The target was the tRNA-binding domain of methionine–tRNA ligase from Helicobacter pylori.

Target sequence: DFKKVEIKVGLIKEAQRIEKSNKLLRLKVDLGENRLRQIISGIALDYEPESLVGQMVCVVANLKPAKLMGEMSEGMILAVRDNDNLALISPTREKIAGSLIS

Starting antibody Fv, with each chain numbered sequentially: VH: QVQLVQSGAEVKKPGASVKVSCKASGYTFTSYAMHWVRQAPGQGLEWMGYIFLFMGLKKYAQNFQDRVTMTRDTSISTAYMELSRLRSDDTAVYYCAREFVEAGADELDYWGQGTTVTVSS VL: DIVMSQSPSSLSASVGDRVTITCKSSQSLLNSRSGKNYLAWYQQKPGKSPKLLIYWASNRESGVPDRFSGSGSGTDFTLTISSLQPEDFATYYCQQALIYSTFGQGTKLEIK

Predicted structure:
Amino acid sequence: DFKKVEIKVGLIKEAQRIEKSNKLLRLKVDLGENRLRQIISGIALDYEPESLVGQMVCVVANLKPAKLMGEMSEGMILAVRDNDNLALISPTREKIAGSLIS
Amino acid sequence: QVQLVQSGAEVKKPGASVKVSCKASGYTFTSYAMHWVRQAPGQGLEWMGYIFLFMGLKKYAQNFQDRVTMTRDTSISTAYMELSRLRSDDTAVYYCAREFVEAGADELDYWGQGTTVTVSS
Amino acid sequence: DIVMSQSPSSLSASVGDRVTITCKSSQSLLNSRSGKNYLAWYQQKPGKSPKLLIYWASNRESGVPDRFSGSGSGTDFTLTISSLQPEDFATYYCQQALIYSTFGQGTKLEIK
């Protein structure tokens, strides 16, 4: 059952605010696929887009795409929230974009 | 045509948990966040938090952080709010409410009918 | 958290009156990037769910009568009903939507 979820290391190449959204960012993420995936993530109140470019993240890579604020999202960035802050989940050492997480 | 239909009233004892459901229809469920707001008898509105329905990413209001869990089942377009370790001052009407995407923040355009939860000592 | 304070807590008015309700926030609700004040107003009739009236301080939601108007900026906001109708008997709430959400305590409008 849980083996249907594929989580991969991604590298954020671009990050932008979505003009009419206070909560969503548009990310372009390299998952080792010879293209960038667009991923819409609800982290705009927690991260400035400029700080995200070059960051490694963990991505659920095998979801059906969804439309959010008129934009397609082809994955989900993993995050953890405690009492005060949201943090993106990242490998503790640099890894190749597209590496499968197990 | 947008409709949010909540589960029926609950009577609980202190220390128990309650799980309220909110079934959505008339729009694309996963394109929106769902918020939960409660209203104690004779009192105002108190925001409890939200869940992004596609991503599952959540934000809870601080005073509920340790007791609330918001989930969803996208296959049946249903959001859930569970509040644990109930106290008598948790007696309230609990609403689900859809995020108003035109404003791009936490404004709420459609509300469920409310679910009354009574916690009797 | 951003604290929202409404004034008055209640008021009585007659059909046709002009009614003003104020809302103050503990912090500015202006987002400098968007240029918007993230302040909304809701109407709640007895036994019913709230209904969104105004967003971005002054934008009427679709289907809301012209007699409802919102104004203000920064920390001070006003909801005005220019000519009170019988169906406007309700409790009114402001909401900050800048950093998650906080509601004011409400203003109960009663008809004399």

Every structure and every effect on binding described here came from computation, not from experiment.

The starting design served as the template for the first variant, which had threonine in place of both heavy Met55 and heavy Lys58 in CDR-H2. The methionine had rested against target Ser41, Gly42 and Met76, and the lysine's backbone had hydrogen-bonded to target Arg81. The pair was predicted to be very harmful, and no reliable model of the complex emerged. A short, branched threonine may have failed to fill the methionine's space, although the two mutations were not separated here.

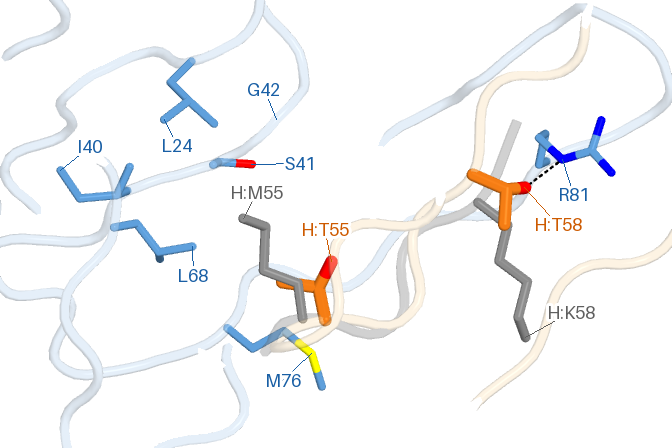
Threonine in place of heavy Met55 and Lys58 near target Ser41, Met76 and Arg81, with old side chains gray, new ones orange and target residues blue. In every panel, a dashed line is a polar contact in that particular model; only those that persist from model to model count as bonds in the text.

The second variant carried methionine in place of heavy Phe54 and histidine in place of light Tyr100. The CDR-H2 phenylalanine had covered target Leu63, Ala66 and Leu68, while the CDR-L3 tyrosine had leaned on target Leu45. Together the mutations were predicted to be severely harmful, leaving the binding geometry uncertain. Both rings had met nonpolar surfaces, which a flexible methionine and a smaller, more polar histidine might cover less well.

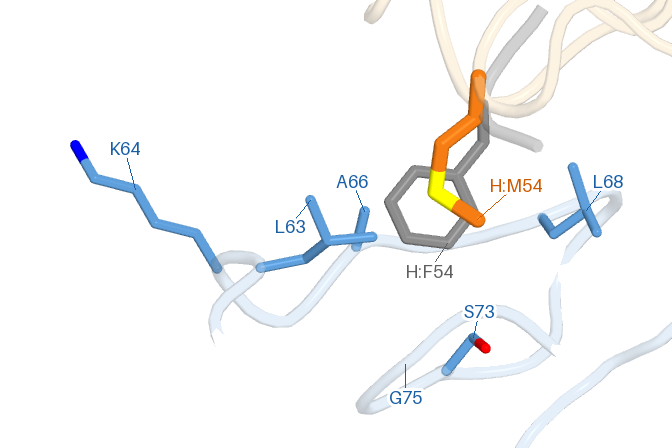
Methionine in place of heavy Phe54, beside target Leu63, Ala66 and Leu68.

Next came tryptophan in place of heavy Phe52, a CDR-H2 residue whose ring had nestled against target Lys23, Leu24 and Gly42. This single mutation was predicted to be very harmful. The antibody could not be placed with confidence, but a plausible explanation was that the larger indole did not fit a space suited to a phenyl ring.

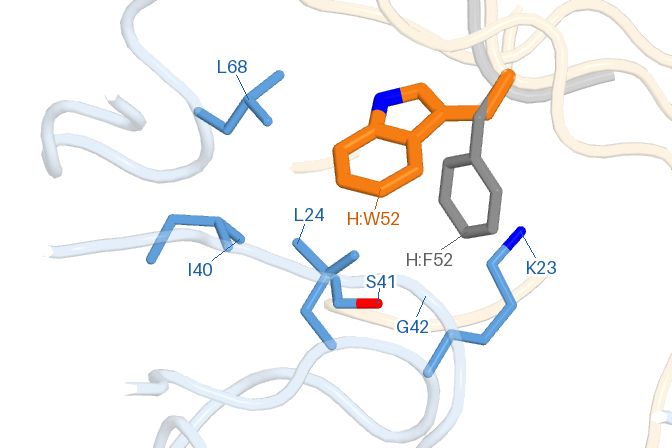
Tryptophan in place of heavy Phe52, among target Lys23, Leu24 and Gly42.

Methionine in place of heavy Phe52 altered the same contact with target Lys23, Leu24 and Gly42. It was predicted to be harmful, though less so than tryptophan, and again gave no dependable structure. Since neither a larger aromatic group nor a flexible nonpolar chain matched phenylalanine, the site probably depended on shape as well as hydrophobicity.

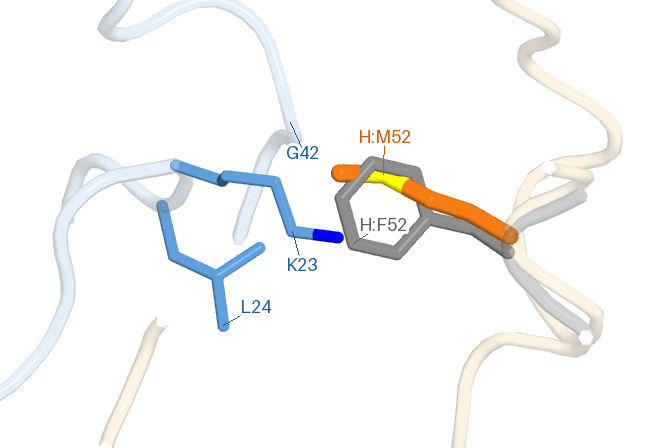
Methionine in place of heavy Phe52, with target Lys23, Leu24 and Gly42.

The fifth variant combined serine in place of heavy Phe52 with glutamate in place of light Leu98. The ring had touched target Lys23, Leu24 and Gly42, and the CDR-L3 leucine had bonded through its backbone to target Asn22. The combination was predicted to be highly harmful, and its contacts remained unresolved. Serine would have left most of the ring's space empty, while glutamate may have added the cost of partly burying a charge.

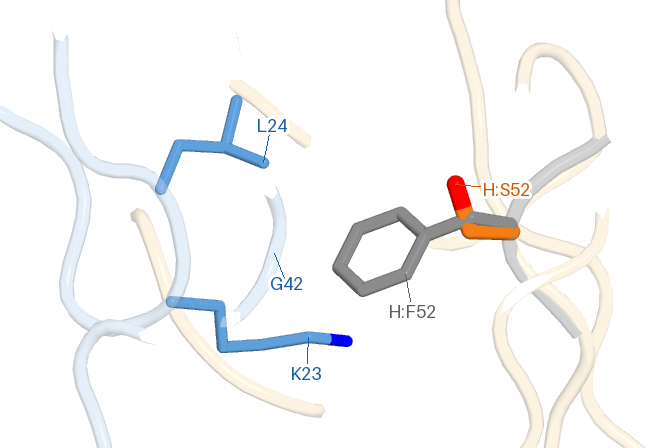
Serine in place of heavy Phe52, overlaid on the template's pose near target Lys23, Leu24 and Gly42.

Threonine in place of heavy Lys58 was then paired with glycine in place of heavy Ala105. The lysine had made its backbone hydrogen bond to target Arg81, whereas the CDR-H3 alanine had only grazed target Asn22 and Lys23. These mutations were predicted to be helpful, and the variant became the template.

Heavy Thr58 hydrogen-bonded to target Arg81, and the backbone of heavy Gly105 bonded to target Lys23. Heavy Lys59 left the similarly charged target Arg81 for a salt bridge with target Asp46. Heavy Gln65 gained a hydrogen bond to that arginine and light Ile99 met target Leu45, while heavy Glu99 lost its packing against target Lys23 but kept their salt bridge. Less positive charge near the arginine and a more pliable CDR-H3 backbone could each have contributed. The result also cast suspicion on heavy Thr55 as the main liability in the first variant.

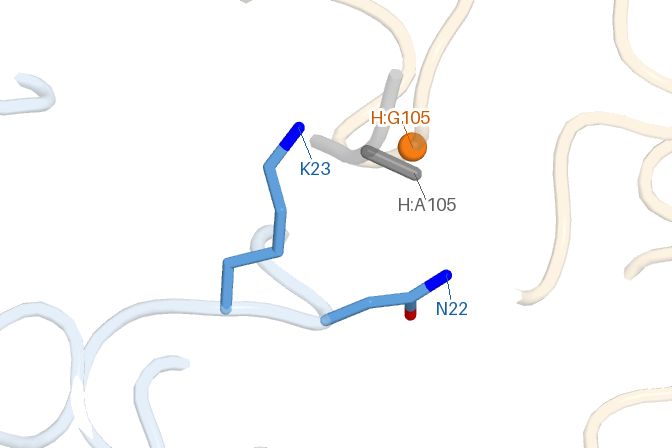
Glycine in place of heavy Ala105, next to target Asn22 and Lys23.

On this template, phenylalanine was put in place of heavy Gly104 and arginine in place of light Ala97. The CDR-H3 glycine had shared a backbone-to-backbone hydrogen bond with target Asn22, which the CDR-L3 alanine had scarcely reached. The change was predicted to be very harmful and yielded no trustworthy complex. Large side chains at two formerly small positions may have crowded the target loop.

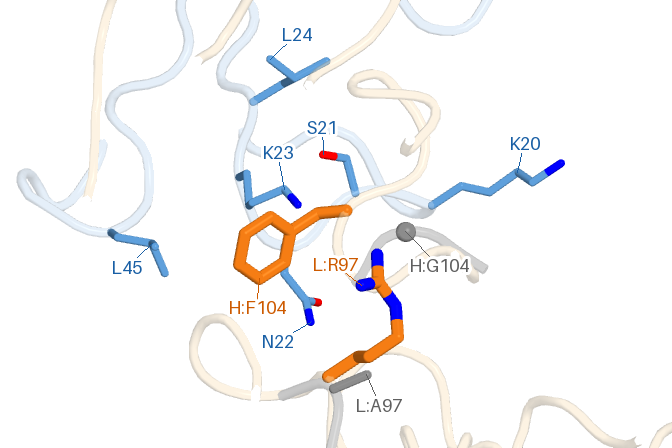
Phenylalanine in place of heavy Gly104 and arginine in place of light Ala97, superimposed on the template's pose around target Asn22 and Lys23.

The eighth variant had tryptophan in place of heavy Glu99, the CDR-H3 residue that had formed a salt bridge with target Lys23. On its own, this mutation was predicted to be severely harmful. No convincing bound arrangement was found. Tryptophan could not balance the lysine's charge, and its bulk may have compounded the loss.

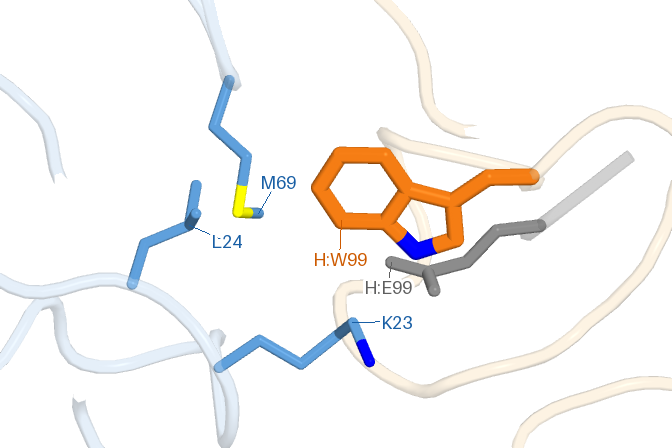
Tryptophan in place of heavy Glu99, near target Lys23, Leu24 and Met69.

Aspartate in place of heavy Lys59 and arginine in place of heavy Glu99 followed. The original residues had made salt bridges with target Asp46 and Lys23, respectively. Reversing both charges was predicted to be very harmful, and the antibody's placement became uncertain. In the template's geometry, each new residue would have faced a charge of its own sign, so repulsion was a likely cause.

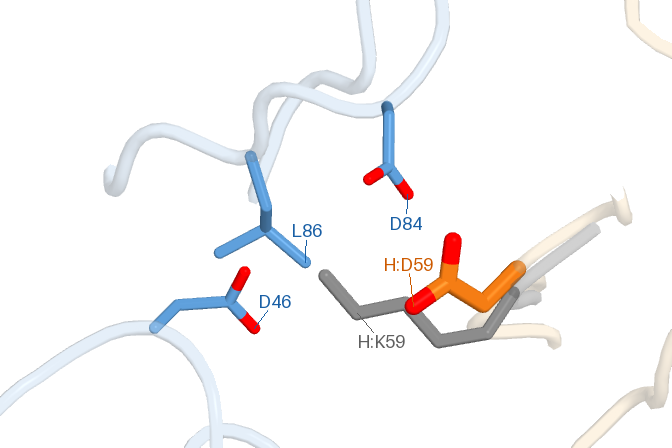
Aspartate in place of heavy Lys59, overlaid on the template's pose beside target Asp46, Asp84 and Leu86.

The tenth variant contained glutamine in place of heavy Glu99 and tryptophan in place of light Arg33. The glutamate had paired with target Lys23, and the CDR-L1 arginine had lain against target Arg17 despite their like charges. This pair was predicted to be highly harmful, with no reliable contacts to inspect. Glutamine kept roughly the size of glutamate without its charge, which fitted a need for an acid there, though the tryptophan could also have been responsible.

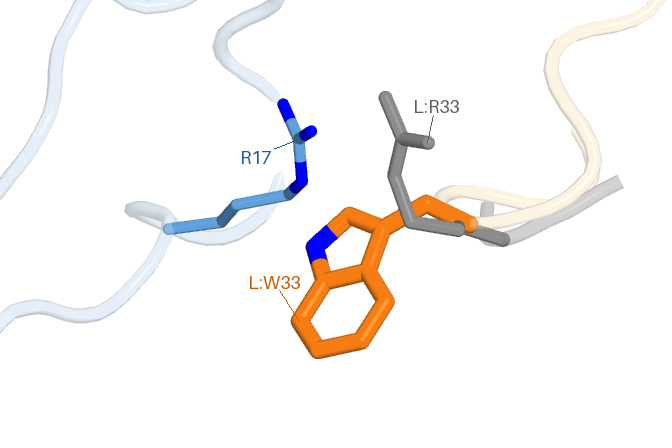
Tryptophan in place of light Arg33, beside target Arg17.

Lysine in place of heavy Ser31 was tested with tryptophan in place of heavy Met55. The CDR-H1 serine had hydrogen-bonded to the backbone of target Lys67, and the methionine had touched target Ser41 and Met76. The mutations were predicted to be very harmful, and the binding mode was left in doubt. Lysine may have forfeited a short hydrogen bond, or the rigid indole may have been unable to settle where methionine had.

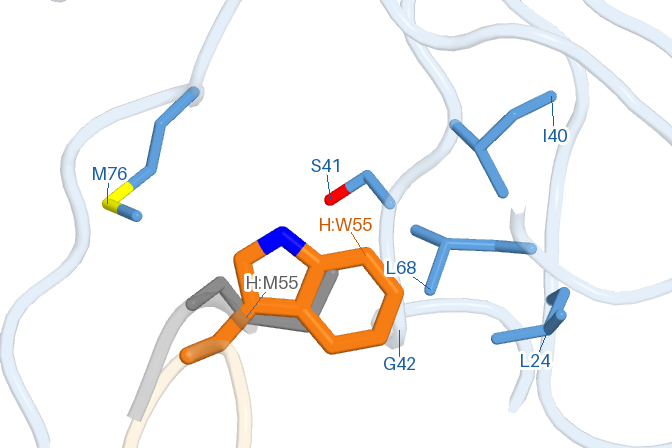
Tryptophan in place of heavy Met55, near target Ser41, Leu68 and Met76.

The twelfth variant had glutamine in place of heavy Val101, which had contacted target Met69 from CDR-H3. The mutation was predicted to be helpful and was carried into the template. Glutamine kept that contact, and heavy Met55 now also reached target Leu68. The longer side chain may have lain along the target methionine while leaving its amide exposed to water. No new hydrogen bond appeared, however, and the contacts explained the gain only in part.

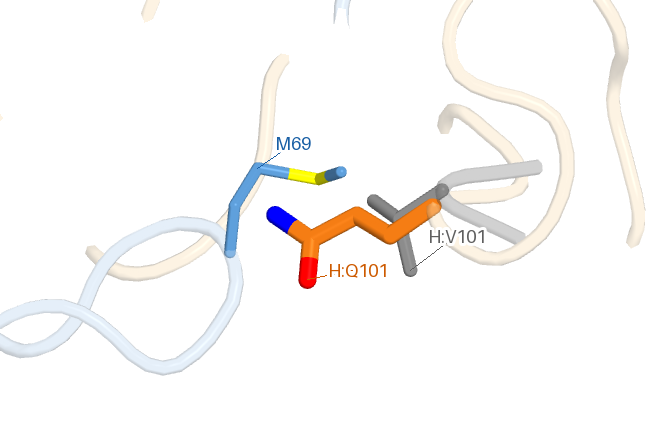
Glutamine in place of heavy Val101, beside target Met69.

Lysine in place of heavy Tyr50 was then joined by arginine in place of heavy Gly104. The CDR-H2 tyrosine had pressed against target Lys23, and the glycine had bonded to the backbone of target Asn22. The result was predicted to be severely harmful, without a credible structure. Both mutations brought positive charge toward a target loop already bearing Lys20 and Lys23, so repulsion may have added to lost ring packing or crowding.

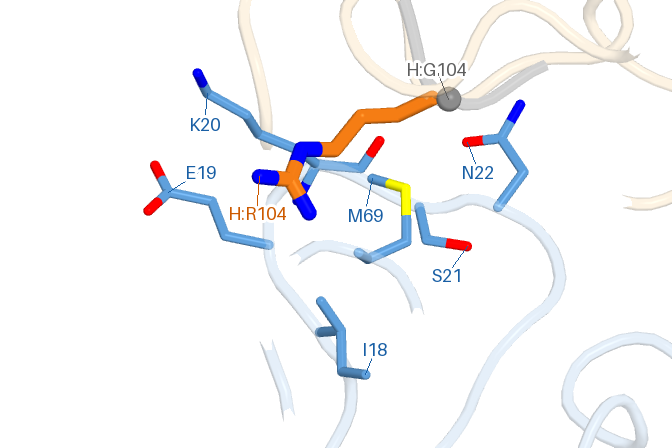
Arginine in place of heavy Gly104, superimposed on the template's pose near target Lys20, Ser21 and Asn22.

Another variant placed tyrosine in place of heavy Glu102 and alanine in place of light Tyr38. The CDR-H3 glutamate had only brushed target Lys20, while the CDR-L1 tyrosine had rested on target Asn22. The pair was predicted to be harmful. Heavy Tyr102 remained marginal, and light Ala38 made no consistent contact with the target. Heavy Gln65 and Gln101 gained hydrogen bonds to the backbones of target Asn83 and Met69, respectively, but these apparently did not offset the loss of the light-chain ring, the heavy-chain acid, or both.

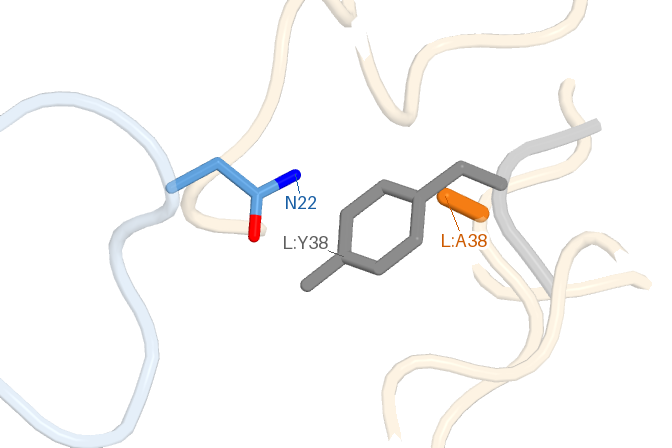
Alanine in place of light Tyr38, near target Asn22.

The fifteenth variant had aspartate in place of heavy Tyr50 and tryptophan in place of heavy Phe52. Both original rings had touched target Lys23, and the phenylalanine had also met target Leu24 and Gly42. The combination was predicted to be very harmful, and the complex could not be modelled confidently. The tryptophan had fared similarly alone in an earlier template, so aspartate's own effect was unclear, but another acid near the target lysine brought no rescue.

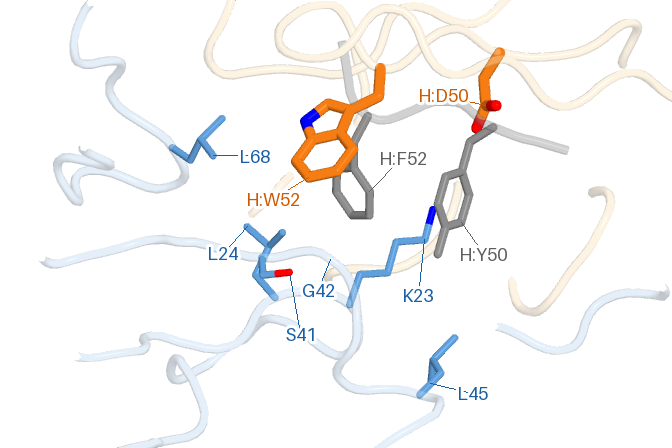
Aspartate in place of heavy Tyr50 and tryptophan in place of heavy Phe52, around target Lys23, Leu24 and Gly42.

In CDR-L1, leucine was put in place of light Asn31 and glutamine in place of light Arg33. The asparagine had hydrogen-bonded to target Asn22. The arginine had lain against the like-charged target Arg17 and formed a salt bridge with target Glu48. The two mutations were predicted to be helpful, and both entered the template.

Light Leu31 packed against target Asn22, while light Gln33 touched target Arg17 and Glu19 and hydrogen-bonded to the backbones of target Ile18 and Ser21. Nearby, light Ser34 met target Glu19, light Tyr38 bonded to the backbone of target Lys20, and light Trp56 rested on that lysine. Replacing a repelled charge with a neutral amide may have let the light chain settle closer, outweighing the lost polar contacts, which included the bond from heavy Gly104 to target Asn22. Neither mutation was tested alone.

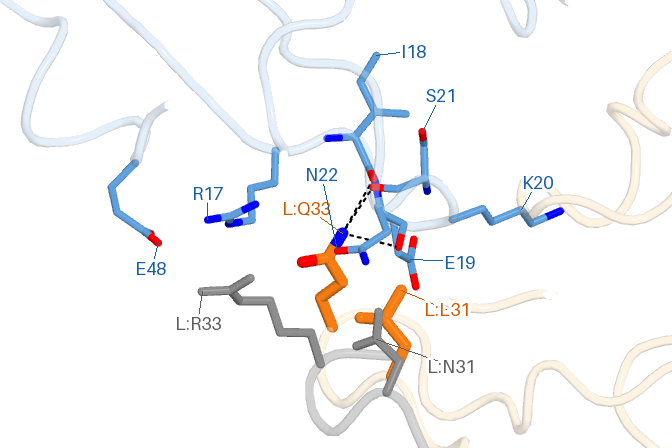
Leucine in place of light Asn31 and glutamine in place of light Arg33, alongside target Arg17 through Asn22 and Glu48.

This variant was the best overall, carrying heavy Thr58, Gln101 and Gly105 with light Leu31 and Gln33. It was predicted to bind far better than the starting design, although its modelled interface was only moderately certain.

Final sequence: VH: QVQLVQSGAEVKKPGASVKVSCKASGYTFTSYAMHWVRQAPGQGLEWMGYIFLFMGLTKYAQNFQDRVTMTRDTSISTAYMELSRLRSDDTAVYYCAREFQEAGGDELDYWGQGTTVTVSS VL: DIVMSQSPSSLSASVGDRVTITCKSSQSLLLSQSGKNYLAWYQQKPGKSPKLLIYWASNRESGVPDRFSGSGSGTDFTLTISSLQPEDFATYYCQQALIYSTFGQGTKLEIK

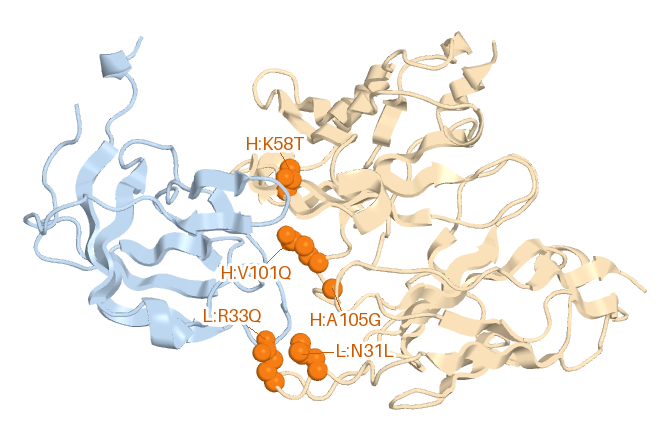
The final complex, with the target pale blue, the antibody pale orange and side chains that differ from the start as orange spheres.

Taken together, the predictions favored a binder that surrounded target Lys23 with complementary groups: rings at heavy Tyr50 and Phe52, acids at heavy Glu99 and Asp106, and a backbone hydrogen bond from heavy Gly105. Nonpolar side chains at heavy Phe54, Met55 and Leu57 covered a surface including target Leu63, Leu68, Met76 and Leu86. Around this core, the preferred design had glutamine at heavy position 101 against target Met69, neutral hydrogen-bonding residues at heavy 58 and light 33 beside target arginines, and leucine at light 31 against target Asn22.

The clearest things to avoid, each supported by a single mutation, were tryptophan or methionine in place of heavy Phe52 and tryptophan in place of heavy Glu99. With less certainty, because the mutations came in pairs, the predictions also disfavored neutralizing heavy Glu99, reversing salt bridges, reshaping heavy Phe54 or Met55, trimming light Tyr38, and adding bulk or positive charge at heavy Gly104 and light Ala97, close to the target's lysine-bearing loop.